# Notebook: a nanobody against a WGR domain-containing protein

The target is a WGR domain-containing protein from Burkholderiaceae. The site poses a mixed chemical problem: bulky aromatic rings stand beside charged side chains, along a strand and loop whose backbone can also form hydrogen bonds. A binder has to cover the rings, tolerate the charges and pair with the backbone all at once.

No binding measurement enters these notes; every structure and every effect is computed. Whether any of these designs binds in reality is unknown.

Target sequence: MIAVPPIDLKQGHVARWESTTRFYELRLFRDFFGSPVALRSWGQKDGTRIRTLQTILEADHECAPLFRLVIKRMRGRPYTLCKIC

Starting nanobody: QVQLVESGGGSVQAGGSLRLSCVASGDTFSIYYIGWFRQAPGKEREGVAALRTSSGTTYYADSVKGRFTVSLDNAKNTVYLQMNSLKPEDTALYYCAARTSDYGGAIPRAGFVYWGQGTQVTVSA

A model of the two together, with the target as the first chain:
Amino acid sequence: MIAVPPIDLKQGHVARWESTTRFYELRLFRDFFGSPVALRSWGQKDGTRIRTLQTILEADHECAPLFRLVIKRMRGRPYTLCKIC
Amino acid sequence: QVQLVESGGGSVQAGGSLRLSCVASGDTFSIYYIGWFRQAPGKEREGVAALRTSSGTTYYADSVKGRFTVSLDNAKNTVYLQMNSLKPEDTALYYCAARTSDYGGAIPRAGFVYWGQGTQVTVSA
């Protein structure tokens, strides 16, 4: 099982991966209505060609499996995990 | 700094209506989202309705859609929550809250940093 850090939805959690020219970012947070939300963003680091995918999750426990899936996929790509700034 | 003062709470029978008011003062030009949270006994605080000040776009919890309306009177710096067809489950302490940062999607709760003292709404069967 891929380990994930504890997720604090109240403050929000951001994981960011970068290659030489591109990025991929997963943001997990609690929205206005109390729902956990996953926002995945990717594109060029210069700010061009940015795409986003927002998923409103039904329960908090869905956050960790989604985070593990993203970590697993990013390990198979030429990206380096950057720490949250 | 922003100050928010709610009013208009009270007791009403199921099916009734109430209008809450929230007067904003101070650095009100910095407000991007303003709206209402509520907290019932034994439950976590939840977002009810909000308004994006730049566009007037409104957002509603599924449980209140069609019954509640949020609106803004810019001249009075006042946001309203019109609550119709009230149900006992709407009983809660209602808070006005404001967010000073913009966001282009689902609104993160963490950025609501200004809060009123709350106004009680009680709906009896």

Residues are numbered sequentially along each chain. The nanobody's three variable loops are CDR1, CDR2 and CDR3; the rest is framework.

In the starting model, CDR3 does most of the work. Binder Tyr103, Ala106 and Pro108 pack on target Phe29, while Ile107 and Arg109 pair backbone to backbone with target Phe32 and Arg30. Binder Phe37, Ala50 and Phe112 cover target Phe32, and Tyr59 and Ala61 cover target Phe33.

## The CDR3 tip over Phe29

Step 1 makes the substitution A106G in CDR3. Introducing it is predicted to lower binding to the target, so the working design stays as it was. Ala106 packs on target Phe29 and Val37, and its backbone hydrogen-bonds to target Gln54. With Gly106 the model no longer settles on a reliable pose. A likely reason is the lost methyl group, which leaves less nonpolar surface to pack.

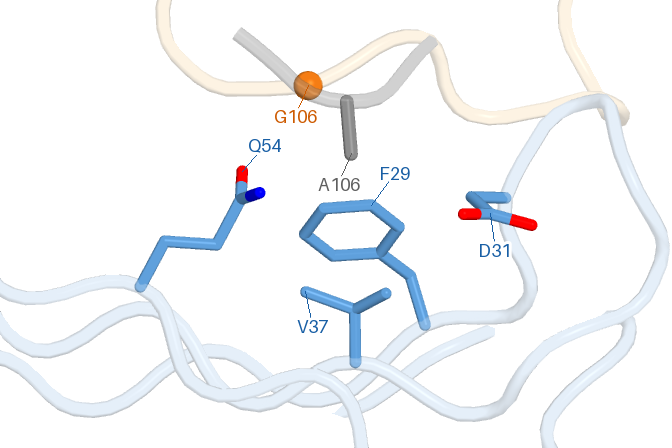
A106G in close-up, with the old side chain gray, the new one orange and target residues, including Phe29, Val37 and Gln54, blue. Each close-up shows one of several predicted models, with close polar atoms joined by dashes; only those that persist from model to model count as bonds in the text.

Step 2 combines G105Q, P108F and R109H, all in CDR3. The complex with this binder is likely much looser than with the working design, which is kept. Gly105 only grazes target Gln54, Pro108 packs on Phe29, and Arg109 both pairs with and packs on Arg30 while its side chain hydrogen-bonds to the backbone of Phe32. No trustworthy placement survives for the replacements. Losing proline's rigid ring may contribute, but the three effects cannot be separated.

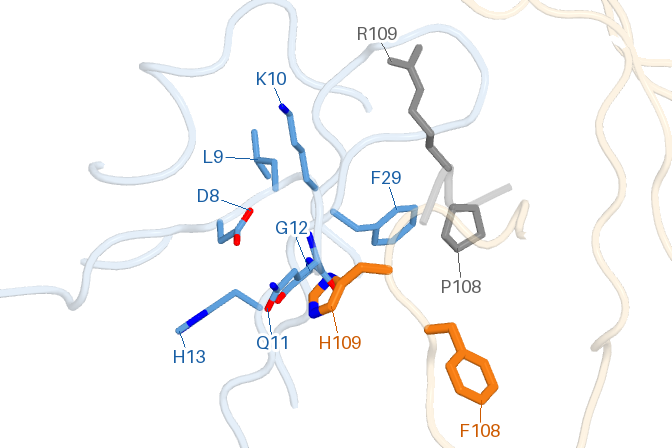
P108F and R109H laid onto the earlier design's pose, near target Phe29, Lys10 and Gln11.

Step 3 combines Y103R, P108E and R109Y. In comparison to the working design, this binder shows a large predicted loss of affinity for the target, and it is not carried forward. Tyr103 and Pro108 both pack on target Phe29, and Arg109 holds the contacts with Arg30 and Phe32 described above. The variant's contacts cannot be read with confidence. Charged groups at 103 and 108 are probably poor substitutes for nonpolar surface against an aromatic ring.

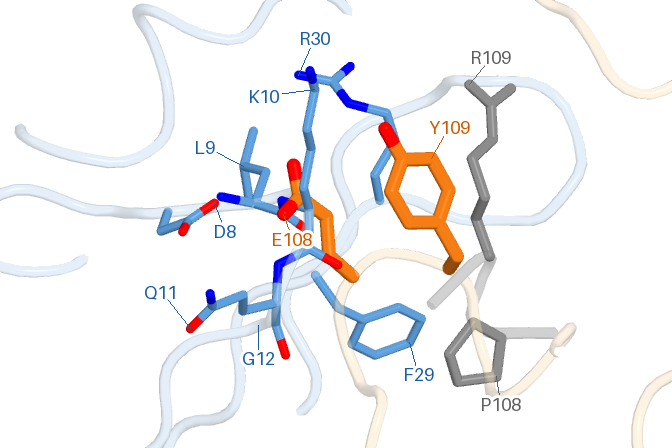
P108E and R109Y laid onto the earlier design's pose, near target Phe29 and Arg30.

Step 4 pairs P108K with F112Y. The pair is predicted to render the binder far less sticky toward the target, and the working design stands. Pro108 packs on target Phe29 and Phe112 on target Phe32; neither contact can be confirmed for the new residues. Lysine's charge is again a doubtful match for Phe29, though the tyrosine may share the blame.

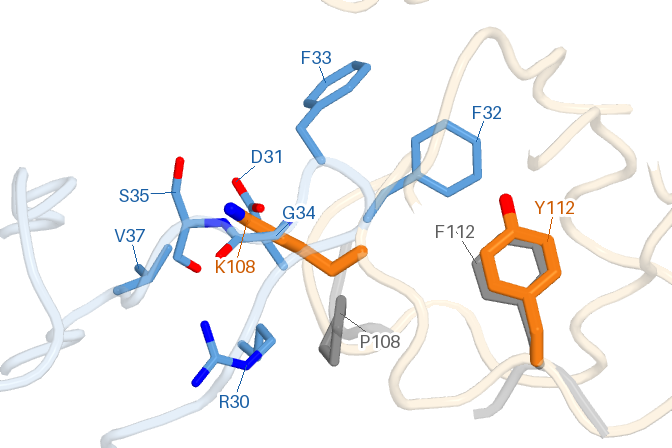
P108K and F112Y laid onto the earlier design's pose, with target residues including Phe32, Phe33 and Asp31.

Step 5 combines Y103E, G105M and A106R. Summary: these substitutions and binding to the target; predicted direction, downward. The working design is unchanged. The starting residues offer Tyr103 and Ala106 packing on target Phe29, Ala106 also reaching Val37 and Gln54, and Gly105 making slight contact with Gln54. The new side chains have no dependable pose. All three are larger or more charged than this closely packed surface seems to accept, but no single one can be held responsible.

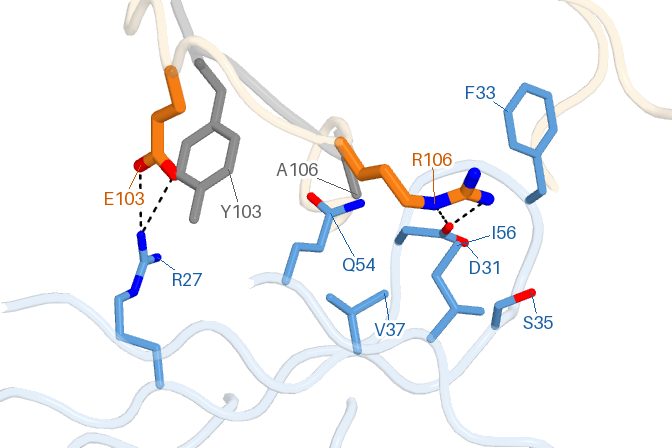
Y103E and A106R in close-up, near target Arg27, Val37 and Gln54.

## From CDR2 to the Arg30 edge

Step 6 pairs A50R in CDR2 with P108L in CDR3. Within the binding region, this pair is predicted to disfavor binding strongly, and it is dropped. Ala50 packs on target Phe32 and Pro108 on target Phe29; the model gives no firm position for either replacement. A long, charged arginine is likely a poor exchange for a small nonpolar residue facing Phe32.

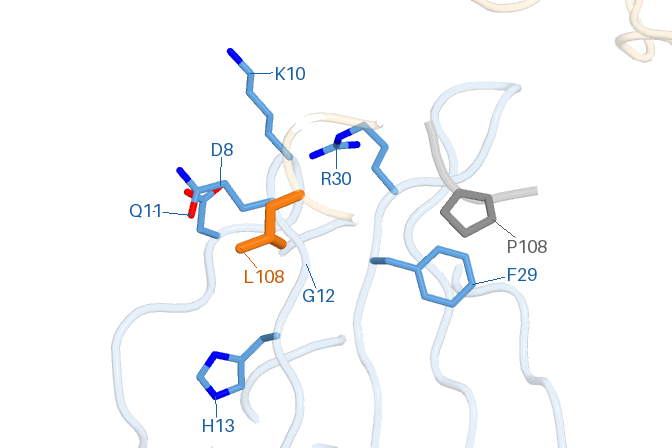
P108L laid onto the earlier design's pose, near target Phe29, Arg30 and Lys10.

Step 7 makes P108L alone. Introducing it is predicted to lower binding to the target, and the working design stays. The loss is plain but smaller than in step 6, which suggests that Arg50 did further harm there. Leucine is nonpolar too, yet the packing of Pro108 on target Phe29 is not reliably replaced. Proline's rigidity, rather than its greasiness alone, may be what matters.

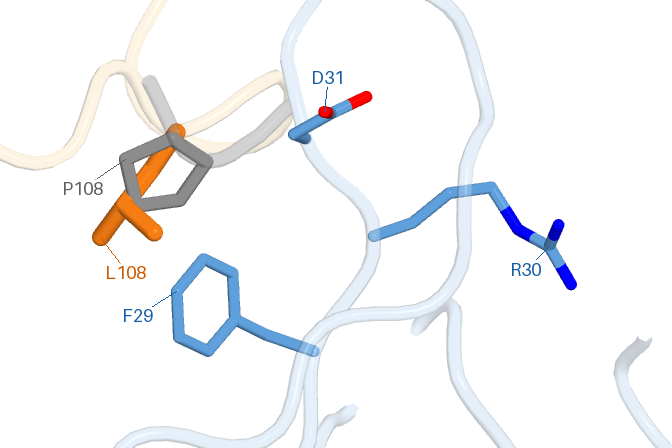
P108L in close-up, near target Phe29, Arg30 and Asp31.

Step 8 pairs A50L with R109Q. The complex with this binder is likely tighter than with the working design, so both substitutions are carried forward. Leu50 still packs on target Phe32. Gln109 keeps the backbone pairing with Arg30 and now packs on Arg30, Asp31 and Phe32, with its side chain hydrogen-bonding to the backbone of Asp31 and Phe32. An uncharged amide may sit more easily beside the positive Arg30 than an arginine does. The pair leaves the two contributions unseparated.

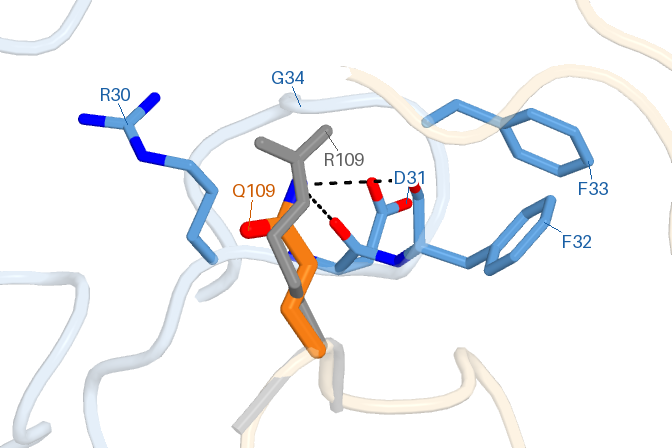
R109Q in close-up, near target Arg30, Asp31 and Phe32.

## Position 107 and its surroundings

Step 9 makes I107L in CDR3. In comparison to the working design, this binder shows a large predicted loss of affinity for the target, and Ile107 is retained. Ile107 pairs backbone to backbone with target Phe32, but the variant has no dependable pose. Leucine and isoleucine are equally nonpolar and alike in size, so the contacts do not explain so large an effect.

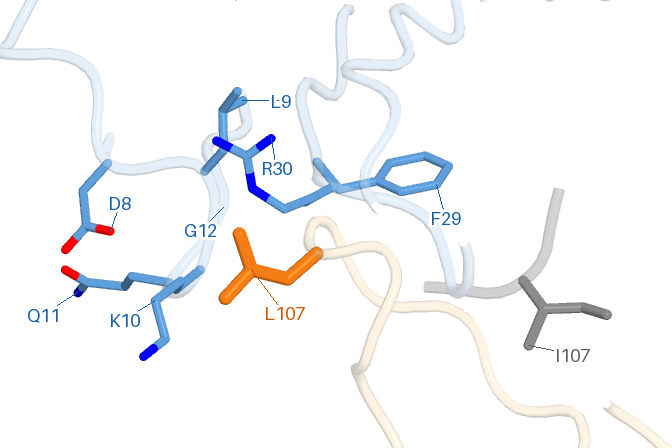
I107L laid onto the earlier design's pose, near target Phe29, Arg30 and Lys10.

Step 10 makes S55D in CDR2. It is predicted to render the binder no more or less sticky toward the target, and the working design keeps Ser55. Neither Ser55 nor Asp55 holds a steady target contact, which fits the lack of effect.

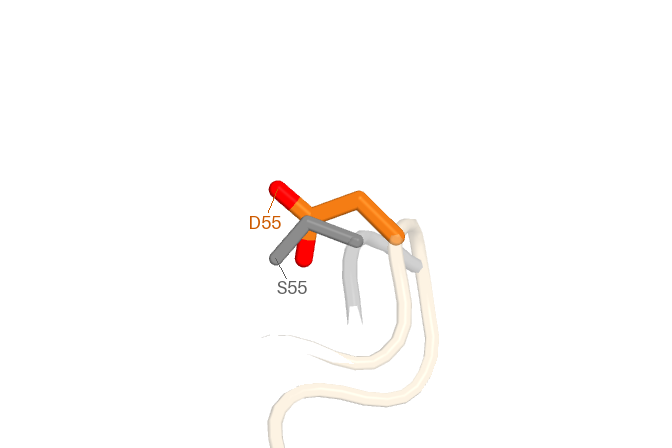
S55D in close-up, with no target residue close enough to be drawn.

Step 11 pairs R99L with I107L, both in CDR3. Summary: these substitutions and binding to the target; predicted direction, upward. Both are carried forward. Leu107 keeps the backbone pairing with target Phe32 and adds packing on it, while Ala106 gives up its contacts with Val37 and Gln54. Position 99 touches the target steadily neither before nor after. Set against step 9, the result shows that Leu107 is favored only once Leu99 accompanies it. An indirect effect within the binder is possible, but the contacts do not show one.

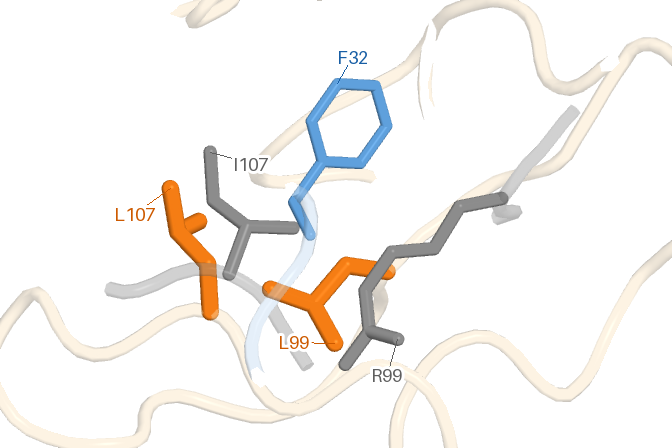
R99L and I107L in close-up, near target Phe32.

## The floor under Phe32, and CDR1

Step 12 makes L50A, restoring the starting residue in CDR2. Within the binding region, it is predicted to favor binding, and it is carried forward. Leucine and alanine both pack on target Phe32, so the contact survives the trim. The smaller side chain may simply fit better now that position 107 also packs there.

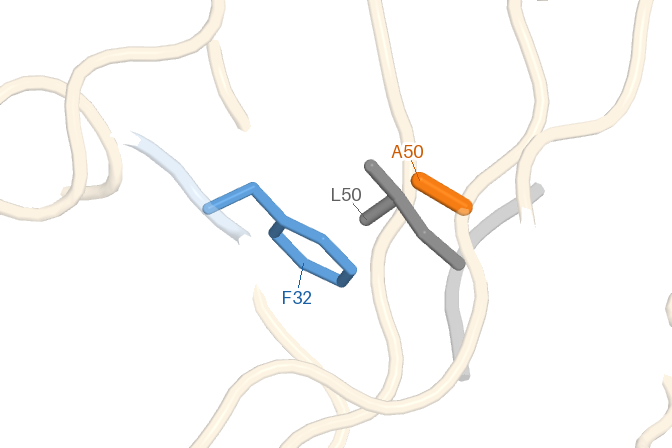
L50A in close-up, near target Phe32.

Step 13 makes I34M in CDR1. Introducing it is predicted to leave binding to the target intact, and the working design keeps Ile34. Neither residue makes a steady target contact, and one nonpolar side chain replaces another.

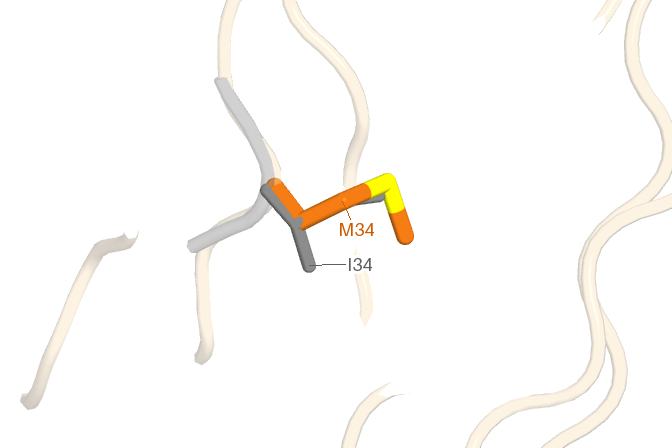
I34M in close-up, with no target residue close enough to be drawn.

Step 14 combines G35I in CDR1 with A106V and F112L in CDR3. The complex with this binder is likely much looser than with the working design, and none of the three is kept. Gly35 lightly brushes target Phe32, Ala106 packs on Phe29, and Phe112 packs on Phe32; the model cannot place their replacements securely. Added bulk at 35 and 106 may crowd the interface, but the lost ring at 112 cannot be ruled out.

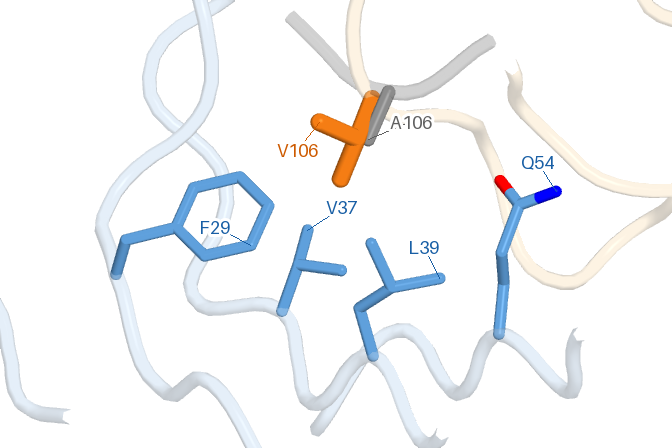
A106V in close-up, near target Phe29, Val37 and Gln54.

## The outer flank of CDR3

Step 15 combines S55D and T58A in CDR2 with G104Y in CDR3. In comparison to the working design, this binder shows a predicted gain in affinity for the target, and all three are carried forward. Positions 55 and 58 have no steady target contact before or after. Gly104 scarcely meets target Thr52, whereas Tyr104 packs on Ser41, Ile50 and Thr52. That added surface is the likeliest source of the gain, though G104Y is not tested alone.

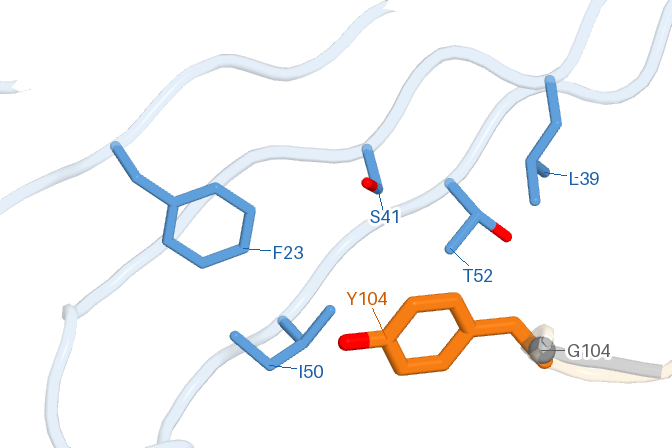
G104Y in close-up, near target Ser41, Ile50 and Thr52.

Step 16 pairs G105Y with A110P in CDR3. The pair is predicted to render the binder far less sticky toward the target, and the working design stays. Gly105 makes only slight contact with target Gln54, and Ala110 with Lys10 and Gln11; the new residues have no reliable pose. Both replacements restrict the backbone more than the originals, which may unsettle the loop.

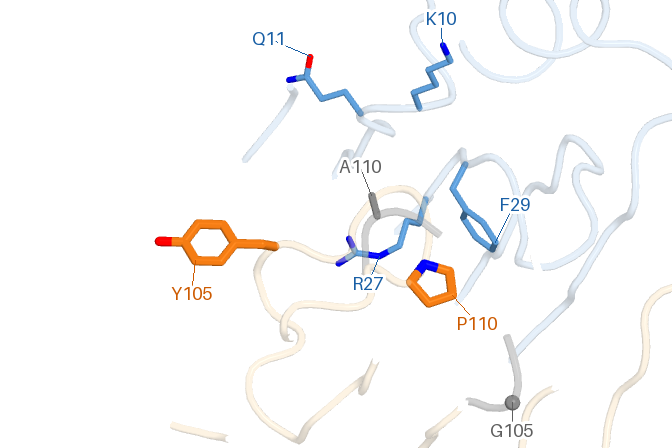
G105Y and A110P laid onto the earlier design's pose, near target Lys10, Gln11 and Phe29.

## The finished complex

The best design overall is the one reached at step 15. It differs from the start by S55D, T58A, R99L, G104Y, I107L and R109Q, and its predicted gain over the start is large. In its model, binder Glu44 also forms a salt bridge with target Lys10, and Tyr103 now packs on Arg27 instead of Phe29.

Final nanobody: QVQLVESGGGSVQAGGSLRLSCVASGDTFSIYYIGWFRQAPGKEREGVAALRTSDGTAYYADSVKGRFTVSLDNAKNTVYLQMNSLKPEDTALYYCAALTSDYYGALPQAGFVYWGQGTQVTVSA

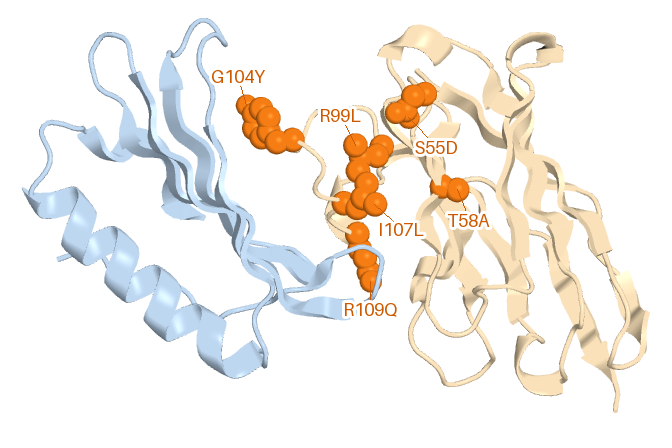
The whole final complex, with the target pale blue, the binder pale orange and the side chains that differ from the start shown as orange spheres.

## What this target wants from a binder

The predictions favor a compact, largely nonpolar CDR3 against target Phe29 and Phe32. Position 108 wants proline: leucine loses on its own, and phenylalanine, glutamate and lysine all appear in losing combinations. Position 106 favors alanine. Glycine alone is worse, while arginine and valine fall in losing sets.

Near Phe32, position 50 favors a small nonpolar residue. Alanine beats leucine in the later design, and arginine appears harmful. Leucine at 107 is favored only with leucine at 99, so these two should be considered together. Phenylalanine at 112 is best kept, with the caution that its replacements were never tested alone.

At the Arg30 edge, glutamine at 109 suits the mix of backbone and charge. It arrived alongside A50L, but it remains in the best design after that partner was reversed. At the flank, tyrosine at 104 probably earns its place by covering Ser41, Ile50 and Thr52.

The predictions advise against charge at 103 and bulk at 105, though both lessons come only from combined substitutions. Changes away from the target, such as S55D and I34M, do little when made alone, but R99L shows that a residue without steady target contact can still matter.